Engineer: The target is an HTH marR-type domain-containing protein from Actinomycetes: MSSTCFQLGVAGAQITRSFSLLIQHTGLTHKQVGLLAVVDADQASSQREIASQLGVTPSLVVSLVDQLASIGAVRRTRSQTDRRVQVVEITDEGRQLLRLATDAAKKLDVELHKHLSPADLQALDRLLPALLRTSSVAASNRP

The starting antibody Fv, with heavy (HC) and light (LC) chains each numbered sequentially, is: VH: QVQLVESGPGRVKPSQTLSLTCTVSGDSISGIFSRWNWIRQPAGKELEWIGRINSEGITIYNPSLKSRVTISVDRSKNEFSLTLNSVTAADTAVYFCGRYNFFTHDEYWGQGTLVTVSS VL: AIQMTQSPSTLSASVGDRVTITCRASQDISFRLAWYQQKPGKAPKLLIYDADRLASGVPTRFSGSGSGTEFTLTISSLQPDDFASYYCQQRGRVRTFGRGTKVEIK

Predicted complex (target, then binder):
């Protein structure tokens, strides 16, 4: 008898490993890609806002921002609405790296979809949002 | 399939408040990769971005409208809404809601709803 | 505020023509530019994101180029379905559309 929670964890780990292999040439981890994507989309976000959006600790966000800043992919600047607040901005180098990573994600989606019927894909579109709502309850491990 | 439907009154009197709702199906408004936009277009004129809201309820507004606009989300109904105060004839336009996924770059728009501001 | 200058405002063309539309930003926006197609009475449709990336389901005769302040949408061989209005959008924190280019049948 298999547990849904356990099976989703295993599937998620396997997909993450596959994505990490496809993006090896960027030098980025999947967590770094996730941070870049949020920073690119929301622009001028504080590290606290990024942590909330990603469902991770503020200390992990600081570490990821430090790592990305060391390779020139992001920078910290002052908020235009509150100059006491630092915000994270993606650089042109960071956007180039993010484009490579999102291209790899599209390639992985093609591979995943070829093993699924159209009915399976439709079911995933329905089920994944429902599972993400359940996951947000589990995000009570926020700092 | 993601679908967005705008709803609200087609006519609003000058100085009153314009209120619109976008009902979302086929996606969760709580999704972390989606951003929810309002855009308008006066007849025969250019598109104007009004603002957007993210899954955490954080908004960014067009500065030209910021003093009059509010965008909000209702997660229980899977909807987001637009409120524009103190309208004039210049606010007459087709109003669109939209969803952009910033990771896949998929984008969906509602069909649009005409709002006329007249006495 | 970033201003977008789009040219030409109107373009007459025949099926099979190569069509080029340009968009200039008032400041450096890197690759943060999208192109949209809009037909009368319809919502806009995303064609190009990040200056040169083709959106899903968009025919390969559409292409985008440019970075910084100068951007171009090209239709390599105009088809009957391509007679429409085209808009660029800068995608900074605040979003700004160009005024549009109407592509009309000659």
């Amino acid at each position: 008898m298999s547990s849904t929670c356990f099976q989703l964890g295993v599937a998620g780990a396997q997909i993450t490993r596959s994505f990490s292999l496809l993006i090896q040439h960027t030098g980025l981890t999947h967590k770094q890609v996730g941070l870049l994507a949020v920073v690119d989309a929301d622009q001028a976000s504080s590290q606290r806002e990024i942590a909330s959006q990603l469902g991770v600790t503020p200390s992990l966000v600081v570490s990821l921002v430090d790592q990305l800043a060391s390779i020139g992919a992001v920078r910290r600047t002052r908020s235009q609405t509150d100059r006491r607040v630092q915000v994270v901005e993606i650089t042109d180098e960071g956007r180039q790296l993010l484009r490579l990573a999102t291209d790899a994600a599209k390639k992985l989606d093609v591979e995943l979809h070829k093993h699924l019927s159209p009915a399976d894909l439709q079911a995933l579109d329905r089920l994944l949002p429902a599972l993400l709502r359940t996951s947000s309850v589990a995000a009570s491990n926020r700092p | 399939q993601v679908q967005l439907v705008e709803s609200g009154p087609g006519r609003v009197k000058p100085s009153q408040t314009l209120s619109l709702t976008c009902t979302v199906s086929g996606d969760s408004i709580s999704g972390i990769f989606s951003r929810w936009n309002w855009i308008r277009q006066p007849a025969g004129k250019e598109l104007e971005w009004i603002g957007r809201i993210n899954s955490e309820g954080i908004t960014i507004y067009n500065p030209s409208l910021k003093s009059r606009v509010t965008i909000s989300v209702d997660r229980s109904k899977n909807e987001f809404s637009l409120t524009l105060n103190s309208v004039t004839a210049a606010d007459t336009a087709v109003y669109f809601c939209g969803r952009y996924n910033f990771f896949t770059h998929d984008e969906y728009w509602g069909q649009g709803t005409l709002v006329t501001v007249s006495s | 505020a970033i201003q977008m200058t789009q040219s030409p405002s109107t373009l007459s063309a025949s099926v099979g023509d190569r069509v080029t539309i340009t968009c200039r930003a008032s400041q450096d926006i890197s690759f943060r530019l999208a192109w949209y197609q809009q037909k009368p009475g319809k919502a806009p449709k995303l064609l190009i994101y990040d200056a040169d990336r083709l959106a899903s389901g968009v025919p390969t005769r559409f292409s985008g180029s440019g970075s910084g302040t100068e951007f171009t949408l090209t239709i390599s061989s105009l088809q009957p379905d391509d007679f429409a209005s085209y808009y660029c959008q800068q995608r900074g924190r605040v979003r700004t559309f160009g005024r549009g280019t109407k592509v009309e049948i000659k």

Analyst: All structures and binding changes here are predictions, not measurements.

Engineer: What is expected from HC Phe103Ile, LC Arg32Asn and LC Arg91Ile?

Analyst: Likely much weaker binding, with no reliable pose. Originally, HC Phe103 packs against target Ala37, Thr102 and Ala105, LC Arg32 pairs with target Asp40, and LC Arg91's backbone hydrogen-bonds to target Gln43. Losing ring bulk or charge could explain it.

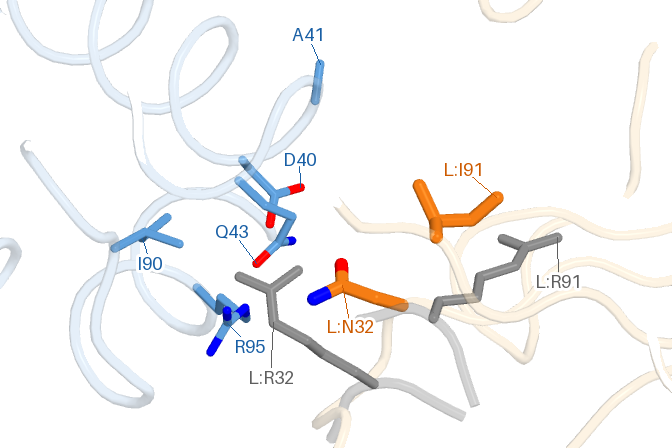
LC Arg32Asn and Arg91Ile near target Asp40 and Gln43, with old side chains gray, new ones orange and target residues blue. These views use one predicted model apiece and draw its polar contacts as dashes; only those that persist from model to model count as bonds in the text.

Engineer: With HC Asn54Arg, HC Phe102Val and LC Phe31Met, would binding stay the same?

Analyst: No, it is predicted to increase, making this the incumbent. HC Asn54 only grazes target Gln53; the longer, positive arginine hydrogen-bonds to it and salt-bridges target Asp42. HC Val102 keeps just target Ala41 of three packing partners, while LC Met31 stays peripheral. The pose shifts, bringing HC Phe33 against target Gly34 and Ala37. No mutation earns sole credit.

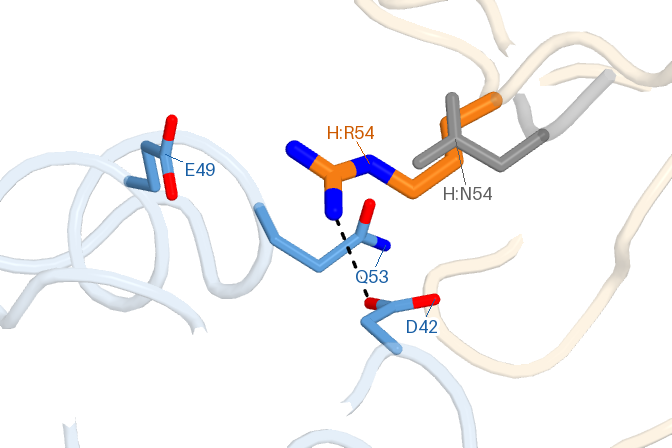
HC Asn54Arg with target Asp42, Glu49 and Gln53.

Engineer: Do HC Phe103Trp, LC Arg32Asp and LC Asp50Glu make a better or worse binder?

Analyst: A far worse one, computationally, without a dependable pose. Tryptophan may overfill HC Phe103's pocket, lined by target Phe19, Val33, Ala37, Leu98 and Ala105. LC Asp32 could repel target Asp40, and lengthening LC Asp50 could disturb its bridge to target Arg95.

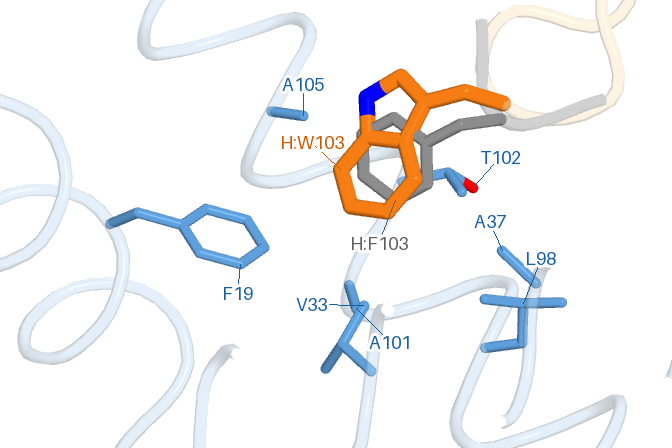
HC Phe103Trp with target Phe19, Val33, Ala37 and Leu98.

Engineer: Evaluate HC Asp27Leu and HC Arg35Leu.

Analyst: No discernible effect on predicted affinity, so the incumbent stays. Either residue at HC 27 merely brushes target Pro129. HC Leu35 gives up the salt bridge to target Asp42, perhaps offset by new packing of HC Ile58 on target Glu49 and HC Val102 on target Ala37.

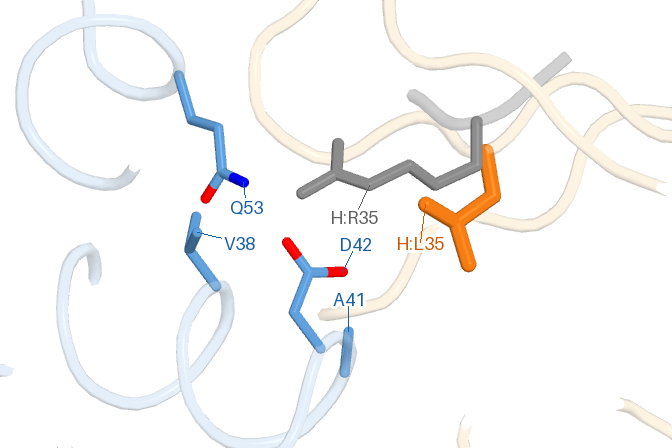
HC Arg35Leu with target Asp42 and Gln53.

Engineer: LC Arg32Leu and LC Gly92Gln: gain, loss or wash?

Analyst: A large predicted loss, with no trustworthy pose. Leucine cannot reproduce LC Arg32's salt bridge and hydrogen bonds to target Asp40 and Gln43. LC Gly92 scarcely contacts target Gln43, though glutamine might crowd it.

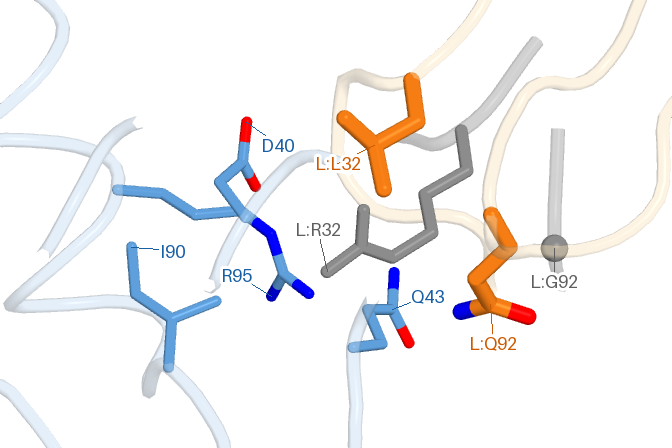
LC Arg32Leu and Gly92Gln with target Asp40 and Gln43.

Engineer: What is the outlook for HC Arg35Lys, HC Phe103Tyr and LC Asp52Asn?

Analyst: Binding is likely severely impaired, and the pose differs. HC Lys35 still bridges target Asp42, but HC Tyr103 leaves the pocket for target Leu132 and Ser136, and neutral LC Asn52 loses the bridge to target Arg99. The largely nonpolar pocket may accommodate a hydroxyl poorly.

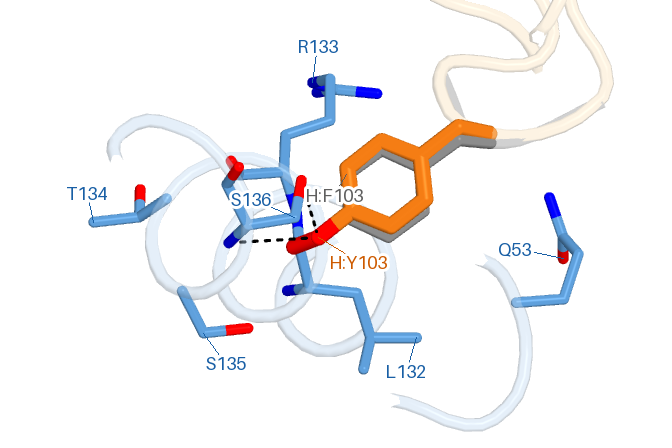
HC Phe103Tyr near target Leu132 and Ser136, with the old binder laid onto the new pose.

Engineer: If HC Arg35Asn and HC Arg54Ser are the only differences, does binding hold?

Analyst: No, it is expected to decrease. Both short, neutral replacements contact target Gln43 instead of bridging target Asp42, and HC Arg52 loses its bridge too. That acidic residue appears to favor positive partners.

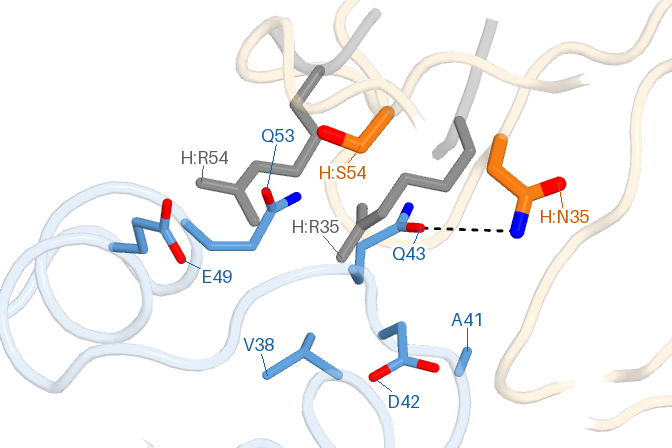
HC Arg54Ser and Arg35Asn with target Asp42, Gln43 and Gln53.

Engineer: Better or worse with HC Glu56Asp and LC Ala55Glu?

Analyst: Better in the predictions, and this becomes the incumbent. Shortening HC Glu56 removes its packing on target Gln53. LC Glu55 just reaches target Lys106, where alanine had no stable contact, so charge attraction may help. HC Thr104's backbone also gains a hydrogen bond to that lysine, and HC Phe103 adds target Ala101.

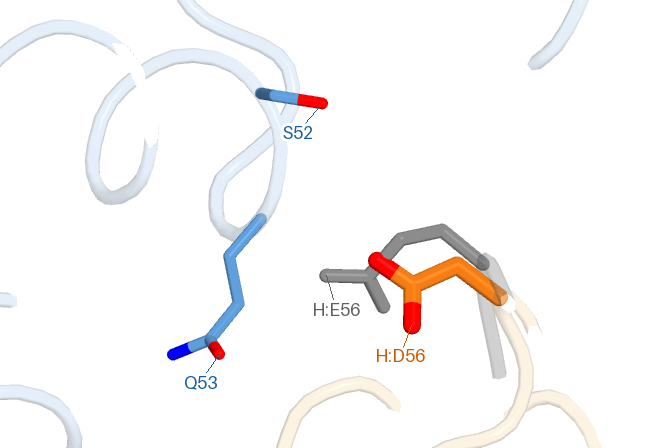
HC Glu56Asp with target Ser52 and Gln53.

Engineer: How do HC Ser34Gln, HC Ile60Val and LC Arg93Leu affect affinity?

Analyst: Modelled affinity increases, so all three carry forward. Neither HC position contacts the target consistently, before or after. LC 93 trades hydrogen bonds to the backbone of target Asp42 and Gln43 for packing against Asp42. These contacts don't readily explain the gain.

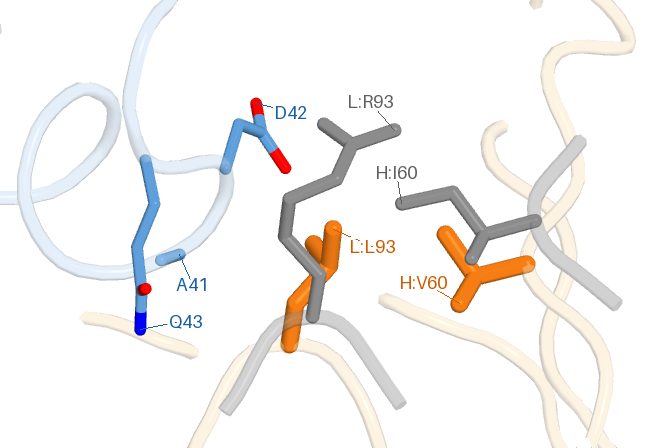
LC Arg93Leu and HC Ile60Val with target Ala41, Asp42 and Gln43.

Engineer: Quick check on HC Val102Phe, LC Arg32Lys and LC Leu93Arg?

Analyst: A steep predicted loss. HC Phe102 and LC Arg93 regain their original contacts, but the pose shifts and HC Phe33 leaves target Gly34 and Ala37. LC Lys32 loses both bonds to target Asp40 while remaining near positive target Arg95. Charge alone may not replace arginine's branched hydrogen-bonding tip.

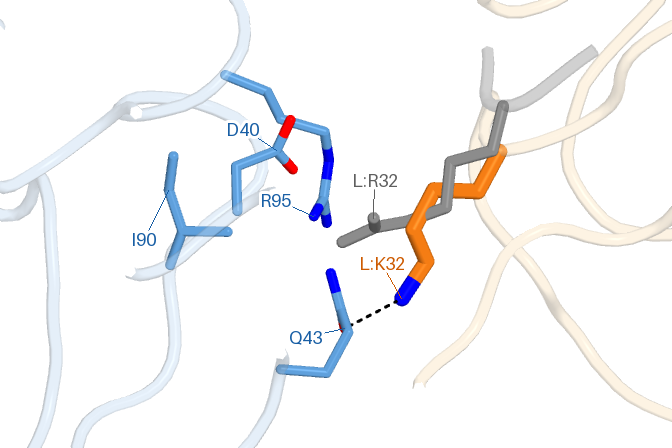
LC Arg32Lys with target Asp40, Gln43 and Arg95.

Engineer: Report the expected result of HC Arg54Asn, HC Val102Phe and LC Arg32Lys.

Analyst: Likely far below the incumbent, with no credible pose. Asparagine cannot keep HC Arg54's bridge to target Asp42. Still, both HC mutations restore starting residues, which casts suspicion on LC Lys32 without isolating it.

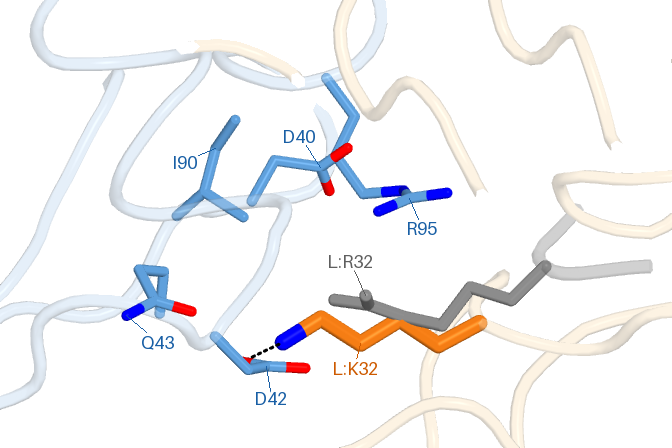
LC Arg32Lys with target Asp40, Asp42 and Arg95.

Engineer: Would HC Phe33Ile, HC Arg35Ile and HC Thr104Arg leave binding unchanged?

Analyst: No, computed binding falls sharply. HC Ile33 loses the ring's packing on target Gly34, Ala37 and Val38, small residues that plausibly suit a broad, flat partner. HC Ile35 drops the bridge to target Asp42. HC Arg104 swaps a backbone bond with target Lys106 for a bridge to target Asp109, apparently insufficient compensation.

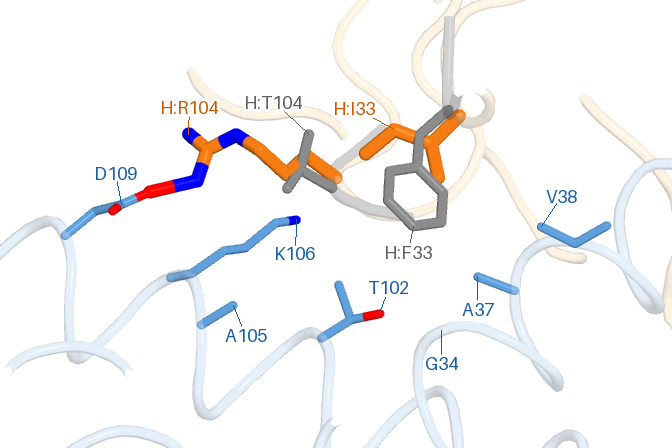
HC Thr104Arg and Phe33Ile with target Gly34, Ala37, Lys106 and Asp109.

Engineer: Do HC Gly26Arg, HC Arg35Tyr and HC Phe103Tyr help or hurt?

Analyst: They are predicted to hurt badly. HC 26 stays marginal, near target Asp125. HC Tyr35 replaces its salt bridge with packing and hydrogen bonds around target Asp42. HC Tyr103 touches only target Val33, Gly34 and Ala37, losing most of the pocket, which again suggests an unwelcome hydroxyl.

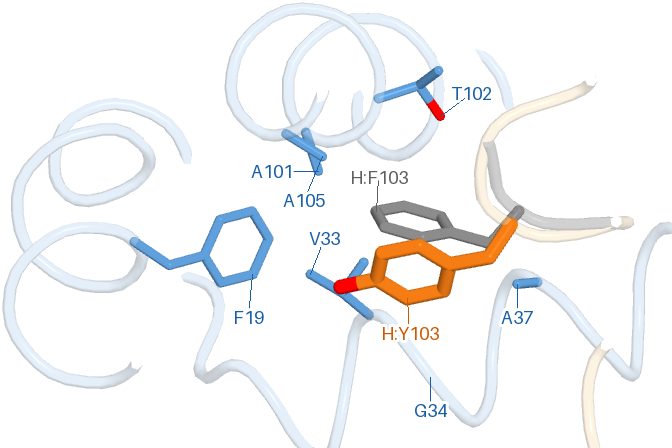
HC Phe103Tyr with target Phe19, Val33, Gly34 and Ala37.

Engineer: Assess HC Arg35Asn with LC Gly92Thr.

Analyst: Predicted affinity decreases. HC Asn35 loses the bridge to target Asp42 and finds no lasting replacement, while LC 92 still only skims target Gln43. Since the HC Leu35 variant held level without that bridge, its loss may not be the whole explanation.

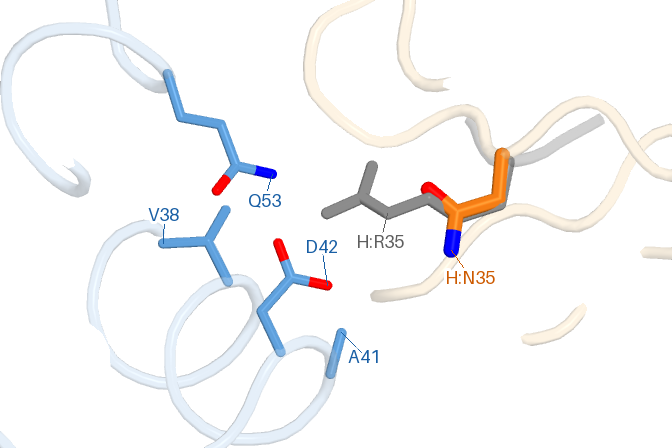
HC Arg35Asn with target Asp42 and Gln53.

Engineer: Which design is best overall?

Analyst: The incumbent, carrying HC Ser34Gln, Asn54Arg, Glu56Asp, Ile60Val and Phe102Val, plus LC Phe31Met, Ala55Glu and Arg93Leu. It is predicted to bind far better than the start, with a confidently modelled interface: VH: QVQLVESGPGRVKPSQTLSLTCTVSGDSISGIFQRWNWIRQPAGKELEWIGRIRSDGITVYNPSLKSRVTISVDRSKNEFSLTLNSVTAADTAVYFCGRYNVFTHDEYWGQGTLVTVSS VL: AIQMTQSPSTLSASVGDRVTITCRASQDISMRLAWYQQKPGKAPKLLIYDADRLESGVPTRFSGSGSGTEFTLTISSLQPDDFASYYCQQRGLVRTFGRGTKVEIK

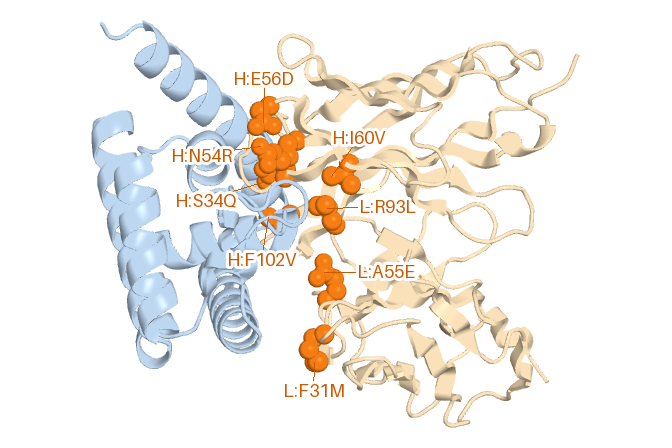
The final complex, with the target pale blue, the binder pale orange and side chains differing from the start as orange spheres.

Engineer: What does this target want from a binder?

Analyst: The predictions favor phenylalanine at HC 103 in the nonpolar pocket and at HC 33 against target Gly34, Ala37 and Val38, with a compact valine at HC 102. They favor complementary charges around that core: LC Arg32 for target Asp40; HC Arg35, Arg52 and Arg54 for target Asp42; LC Arg53 for target Asp103; LC Asp50 and Asp52 for target Arg99; and HC Asp106 and LC Glu55 for target Lys106.

They argue against replacing LC Arg32, even with lysine, changing HC Phe103, even to another aromatic, or stripping several positive charges from around target Asp42. Every variant combines mutations, so these individual preferences remain inferences.